# Shaping a minibinder against Darcynin

The binder covers a stretch of beta sheet on Darcynin, a protein from Burkholderiales, together with nearby loops and parts of helices. Phenylalanine, leucine and valine side chains make much of this surface hydrophobic, and charged residues lie alongside them. The 63-residue binder meets it mainly with two helices and a short strand.

Target sequence: MPSAKNKPAAVTPLTIFWLVKATPHWLALAPHGEGGRFAFVDAIIKPILARYPGVQLRFFDAEAYATLCSDVMMWQLSNREEYQALVEALRETEFWDHYFQVLHILPTVEDGYASHYQHSRAQDLAELA

Starting binder: SRFSERDREDFEAMLEAIEAYLFSPDAEIEDPNGEVTPPTEDQAESIMRTLYSLYNEVVARSQ

Predicted structure:
């Protein structure tokens, strides 16, 4: 039943994009195994994300031959304070400037992408039902 | 493949939103040192060219 109480403020999510470049240190890691990429994500990145459940990350792993960046990180958040705390935590890990360089941060706050993305998801689910 | 039709649509929507933002009068770019400045036209074009290149790579790999 409706235990959540009709939260009408399903919040206008703020969307922020990071253009990042994986460094040779990251590329040298094996994907699997102790000390590998998955181990780093599980041990370092995921616990930080779990601390801030109002901040969601989607990683567009292009790992491409693009000269300026290799991947895009999309952050969707309820408010800037949780995002800021998450970023400060990331800065203290080997993610920041050791495994990845954050080249540009694009704050697309209150833009059409956030609205479009949530609308598209809801429409997809409705069509499946 | 990892890249579904929905993922492609989401990526395309991302490209459109970022482009609309970067060429708007409100646009700002933050560098890794926290300095916030409006993008120049050349910066906005370079960023979009990079993002379209990433899109093409992701699409090519998912096929």
């Amino acid at each position: 039943m409706p235990s959540a109480k009709n939260k009408p403020a399903a919040v206008t999510p703020l969307t922020i994009f990071w253009l990042v470049k994986a460094t040779p240190h990251w590329l040298a890691l094996a994907p699997h195994g102790e000390g590998g990429r998955f181990a780093f994500v599980d041990a370092i990145i995921k616990p930080i994300l779990a601390r801030y459940p109002g901040v969601q990350l989607r990683f567009f792993d292009a790992e491409a031959y693009a000269t300026l960046c290799s991947d895009v990180m999309m952050w969707q958040l309820s408010n800037r304070e949780e995002y800021q705390a998450l970023v400060e935590a990331l800065r203290e890990t080997e993610f920041w400037d050791h495994y990845f360089q954050v080249l540009h941060i694009l704050p697309t706050v209150e833009d059409g992408y956030a609205s479009h993305y949530q609308h598209s998801r809801a429409q997809d689910l409705a069509e499946l039902a | 493949s990892r890249f579904s039709e929905r993922d492609r649509e989401d990526f395309e929507a991302m490209l459109e939103a970022i482009e609309a933002y970067l060429f708007s009068p409100d646009a700002e770019i933050e560098d890794p040192n926290g300095e916030v400045t409006p993008p120049t036209e050349d910066q906005a074009e370079s960023i979009m060219r990079t993002l379209y290149s990433l899109y093409n790579e992701v699409v090519a790999r998912s096929q």

Nothing here is measured: the structures are computed, and every binding outcome is inferred from them. Each mutant is built on and compared with the template, meaning the best design so far.

## 1. Ala13Met + Leu54Ile + Arg61Gln

In the starting binder, Ala13 rests against target Tyr113 and His116, Leu54 sits among target Ala62, Ala64, Cys69 and Ser70, and Arg61 hydrogen-bonds to the backbone of target Ala62. What happens when all three change?

Result: Predicted binding is weaker, and the starting design remains the template. The mutant cannot be placed reliably on the target, and this comparison cannot assign the loss to any one substitution.

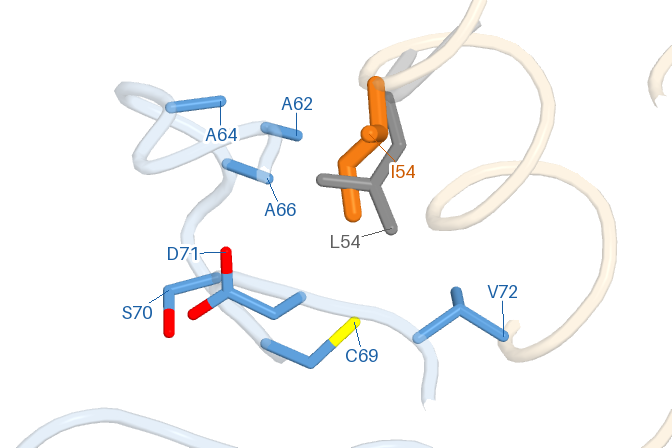
Leu54Ile, with the old side chain in gray, the new one in orange, and target residues including Ala62, Ala64, Cys69 and Ser70 in blue. In every panel, a dashed line is a polar contact in that particular model; the discussion ignores those that don't recur across predictions.

## 2. Asp42Glu + Ser46Arg + Val58Arg

On the binder's second helix, Asp42 and Ser46 make no lasting target contact, while Val58 touches target Ala62. How do three longer, charged side chains fare?

Result: Together they are expected to help, and this mutant becomes the template. Binder Arg58 keeps the Ala62 contact and adds a hydrogen bond to the backbone of target Asp61, while binder Arg61 now meets target Glu63. Glu42 and Arg46 find no steady partner. A long, positive side chain plausibly suits this acidic target loop, though the credit belongs to the set.

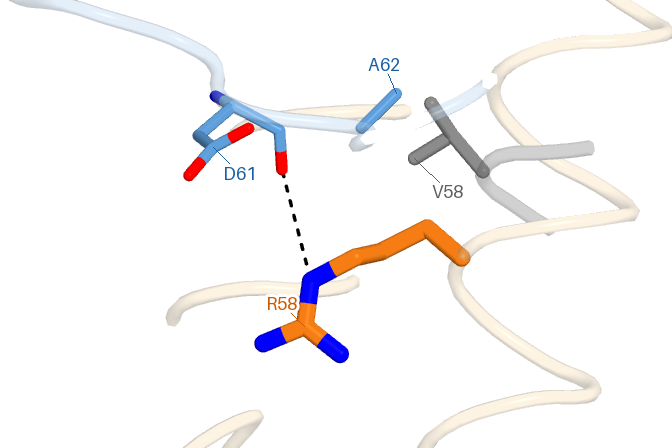
Val58Arg beside target Asp61 and Ala62.

## 3. Ile29Glu

Ile29, on the binder's strand, lies against target His104 and Leu106. What does a negative charge do here?

Result: Predicted binding is much weaker, with no dependable pose. Glutamate probably removes hydrophobic packing and brings a charge beside a leucine that cannot compensate for lost water.

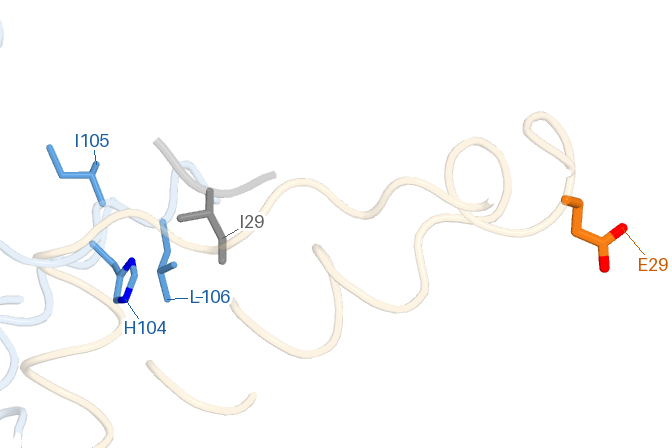
Ile29Glu with target His104, Ile105 and Leu106.

## 4. Asp7Leu

In the template, Asp7 on the first helix only grazes target Arg58. Does replacing it with leucine matter?

Result: The substitution is expected to hurt. Leu7 is just as marginal a neighbour of target Arg58, so contacts alone explain little. Charge attraction may be what is lost, since Asp7 forms a salt bridge with that arginine in the starting design.

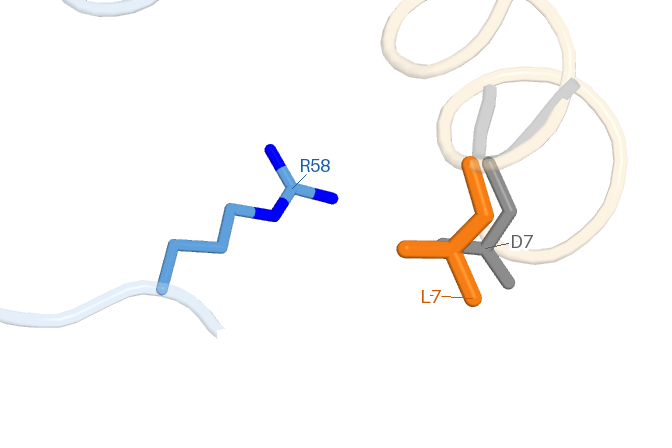
Asp7Leu near target Arg58.

## 5. Pro25Ile

Pro25 sits in a binder loop without a consistent target partner. What follows when it becomes isoleucine?

Result: Predicted binding is far weaker, and the binder's placement becomes uncertain. No direct contact accounts for this. Proline restricts the backbone, so it may hold the loop in a shape that positions the nearby strand.

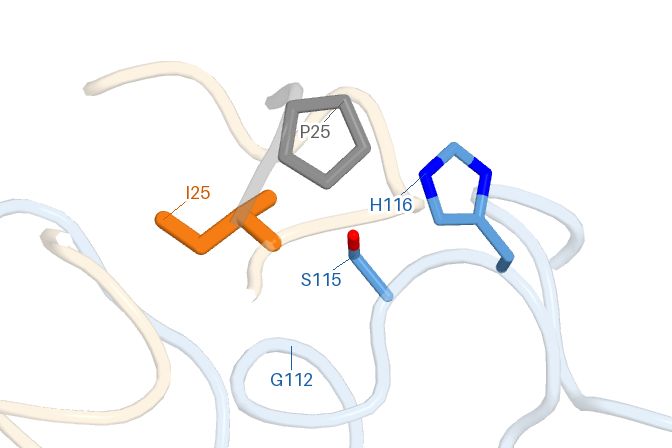
Pro25Ile with target Gly112, Ser115 and His116.

## 6. Glu30Asn

Glu30, on the binder's strand, leans on target Ile105, and their backbones share a hydrogen bond. How does the shorter, neutral asparagine compare?

Result: It is expected to hurt greatly. The binder shifts, and Asn30 touches target Leu14 instead of Ile105. Binder Ile29 loses target His104 and Leu106, and binder Tyr21 loses target Thr108. Asparagine has the same backbone groups, so the cause is probably indirect, perhaps a poorer fit to strand geometry.

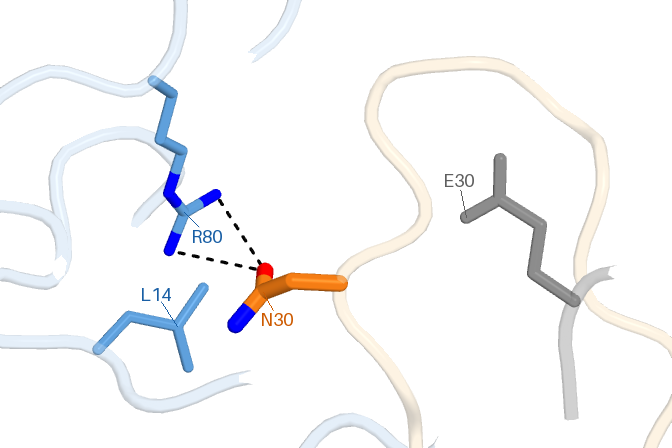
Glu30Asn with target Leu14 and Arg80.

## 7. Ala20Met

Ala20, on the binder's first helix, has no regular contact with the target. Does a longer side chain make a difference?

Result: Predicted binding is essentially unchanged, and the template keeps alanine. Met20 also finds no lasting partner, which suggests that this position lies outside the interface.

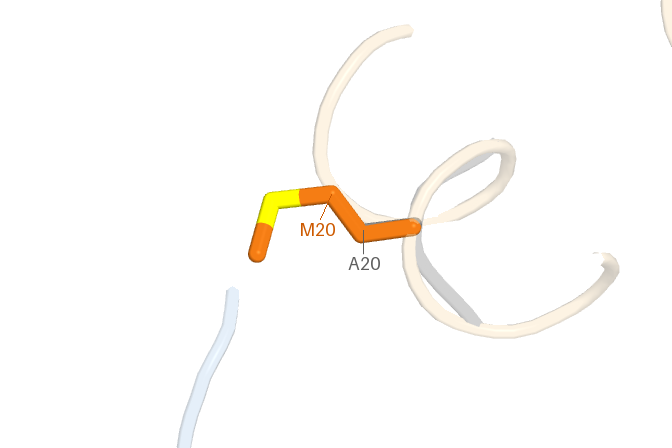
Ala20Met, with no target residue near enough to be drawn.

## 8. Ile29Phe

Binder Ile29 contacts target His104 and Leu106 with a branched hydrophobic side chain. What if an aromatic ring takes its place?

Result: Much weaker binding is predicted. Phe29 reaches the same residues, but the binder moves and its Ile47 loses contact with target His104. With glutamate also unfavourable here, the site seems to select for shape as well as hydrophobicity.

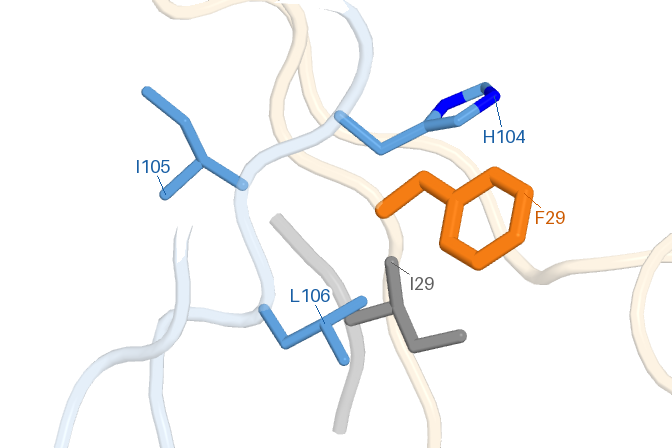
Ile29Phe beside target His104, Ile105 and Leu106.

## 9. Leu54Ile

Leu54, on the binder's second helix, touches target Ala62, Ala64, Cys69 and Ser70. What does its isomer do as a lone substitution?

Result: Predicted binding is weaker. Ile54 retains Ala62 and Cys69 but loses Ala64 and Ser70, and a new hydrogen bond between binder Asp10 and target His116 does not make up the difference. Branching closer to the backbone probably fills this site less well, which may also contribute to the outcome of mutant 1.

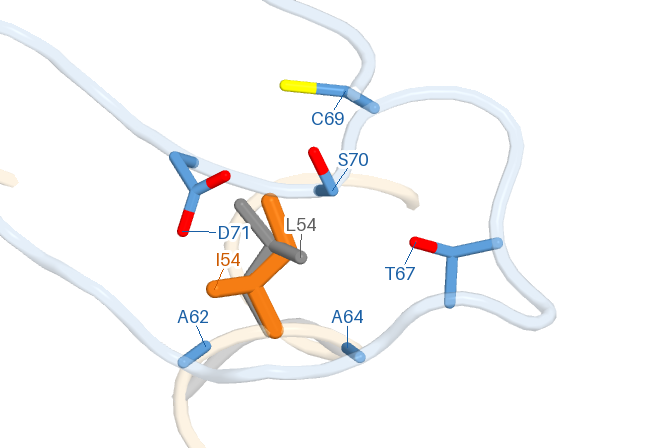
Leu54Ile among target residues including Ala62, Ala64, Cys69 and Ser70.

## 10. Ile18Asn + Pro25Gln + Glu30Ser

Ile18, on the binder's first helix, presses against target Phe17 and Leu106. Binder Pro25 has no steady partner, and Glu30 pairs with target Ile105. How do three neutral, polar replacements fare?

Result: The combination is expected to hurt badly, and no reliable pose emerges. Asparagine seems ill suited to the hydrophobic patch, but positions 25 and 30 are each sensitive in other mutants, so the cause cannot be singled out.

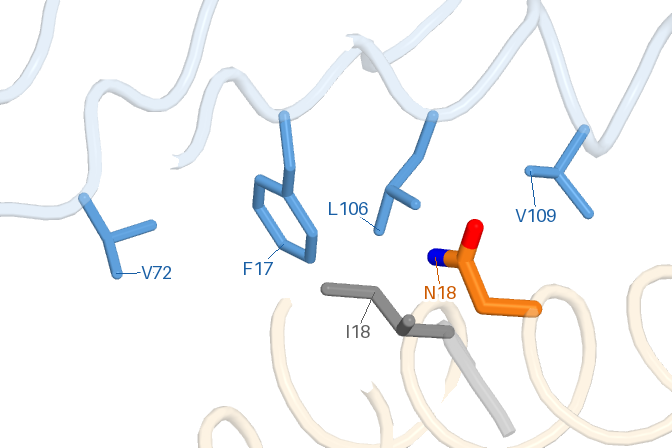
Ile18Asn with target Phe17, Val72, Leu106 and Val109.

## 11. Arg58Met

Binder Arg58 touches target Ala62 and hydrogen-bonds to the backbone of target Asp61. What happens with a side chain that is long but uncharged?

Result: Predicted binding becomes far weaker. Met58 keeps the Ala62 contact without the hydrogen bond. Binder Arg61 loses a salt bridge to target Glu63, although binder Arg2 gains one to target Asp61. Arginine's charged, hydrogen-bonding tip therefore appears important, supporting a role for it in mutant 2.

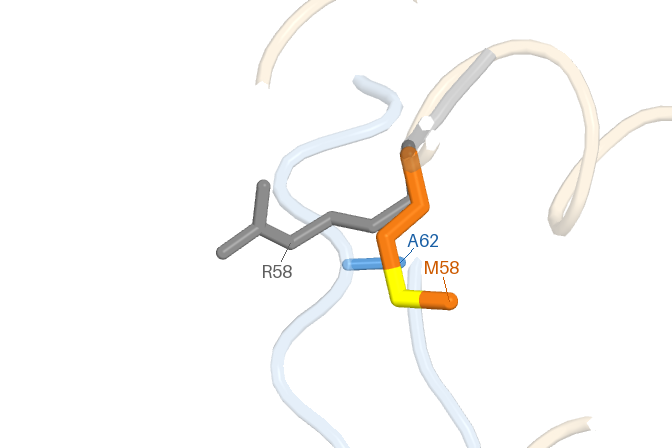
Arg58Met next to target Ala62.

## 12. Met14Leu

Met14 extends from the binder's first helix to target Phe17, Phe60 and Val72. How does leucine suit this hydrophobic cluster?

Result: The swap is expected to hurt severely, and it leaves the binding pose unresolved. Leucine is shorter and branched, so it may be unable to follow methionine's path between the target side chains.

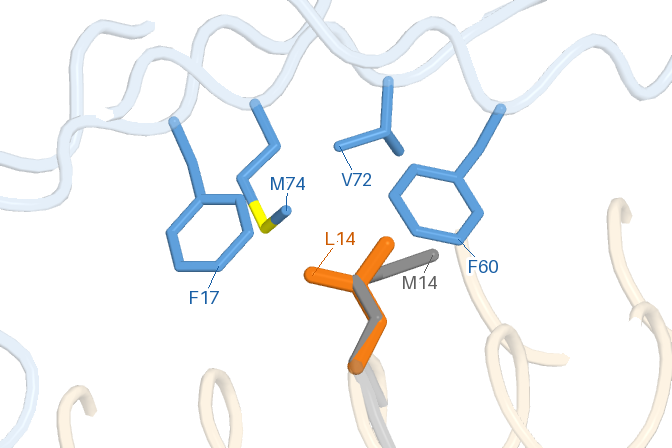
Met14Leu with target Phe17, Phe60, Val72 and Met74.

## 13. Leu22Tyr

Leu22, also on the binder's first helix, rests on target Leu106. What is the effect of tyrosine here?

Result: Predicted binding is much weaker. There is no trustworthy pose from which to read new contacts, but a bulky ring with a polar hydroxyl may crowd the packing around target Leu106.

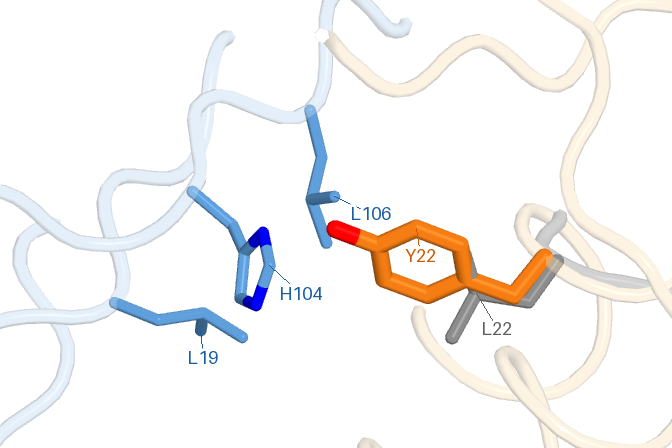
Leu22Tyr near target Leu19, His104 and Leu106.

## 14. Met14Phe

Two of binder Met14's partners, target Phe17 and Phe60, are aromatic, and target Val72 lies alongside. What happens when another ring joins them?

Result: Far weaker binding is predicted, with no settled placement on the target. Since both leucine and phenylalanine fare poorly, methionine's slender, flexible shape probably matters beyond its hydrophobicity.

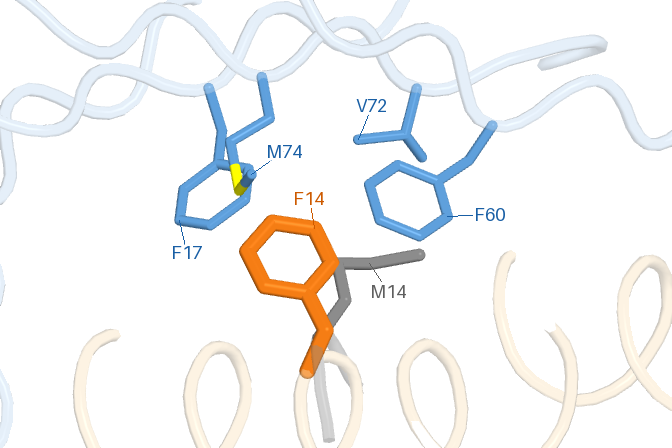
Met14Phe with target Phe17, Phe60, Val72 and Met74.

## 15. Phe11Trp

Phe11, on the binder's first helix, lies against target Phe60. How does a larger ring system compare?

Result: Predicted binding is stronger, and Trp11 enters the template. It keeps Phe60 and also reaches target Asp61 and Ala62. Elsewhere, binder Tyr21 gains target Pro107, binder Ile47 loses target His104, and binder Arg61 loses its hydrogen bond to the Ala62 backbone. The broader ring likely helps by covering both the target strand and its adjoining loop.

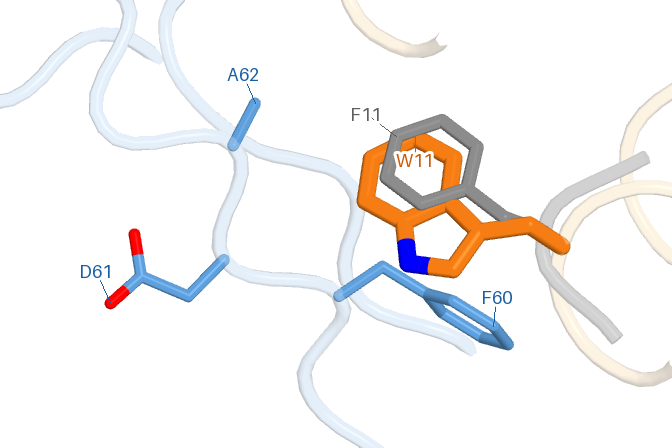
Phe11Trp beside target Phe60, Asp61 and Ala62.

## 16. Glu28Ile

Glu28, in the loop just before the binder's strand, only brushes target Ile105, Leu106 and Pro107. What does a hydrophobic side chain do here?

Result: The substitution is expected to help and is carried forward. Ile28 settles against target Pro107. The backbone of binder Pro32 gains a hydrogen bond to target Arg91, and binder Ile47 gains contact with target Leu19. Isoleucine probably matches this nonpolar stretch better than a charged group does.

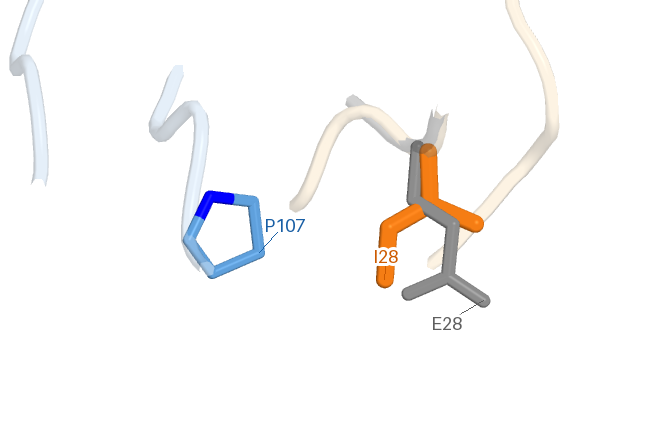
Glu28Ile next to target Pro107.

## What Darcynin wants from a binder

The best design overall is mutant 16, which carries Phe11Trp + Glu28Ile + Asp42Glu + Ser46Arg + Val58Arg. Its predicted binding is far stronger than that of the starting design, and its interface is modelled with confidence.

Final binder: SRFSERDREDWEAMLEAIEAYLFSPDAIIEDPNGEVTPPTEEQAERIMRTLYSLYNERVARSQ

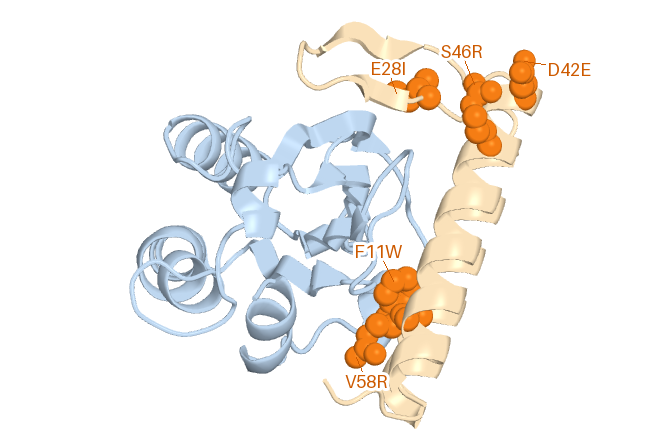
The final complex, with the target in pale blue, the binder in pale orange, and side chains that differ from the start as orange spheres.

The predictions favour closely fitted hydrophobic side chains over the target's sheet. On the binder's first helix, that means broad Trp11 across target Phe60 to Ala62, flexible Met14 among target Phe17, Phe60 and Val72, and aliphatic Ile18 and Leu22 against target Leu106. On the second helix, leucine is preferred to isoleucine at position 54.

Along target His104 to Pro107, they favour isoleucine at binder positions 28 and 29, with binder Glu30 pairing its backbone with target Ile105. Binder Pro25 is worth keeping despite its lack of steady contact.

Around this core, the predictions favour complementary charges. In the final model, binder Asp7 and Asp10 form salt bridges with target Arg58, while binder Arg58 forms one with target Glu63, which binder Arg61 also contacts.

The changes to avoid, on these predictions, are nonpolar replacements at binder positions 7 and 58, a negative charge at 29, aromatic rings at 14, 22 or 29, and seemingly mild swaps such as Met14Leu and Glu30Asn.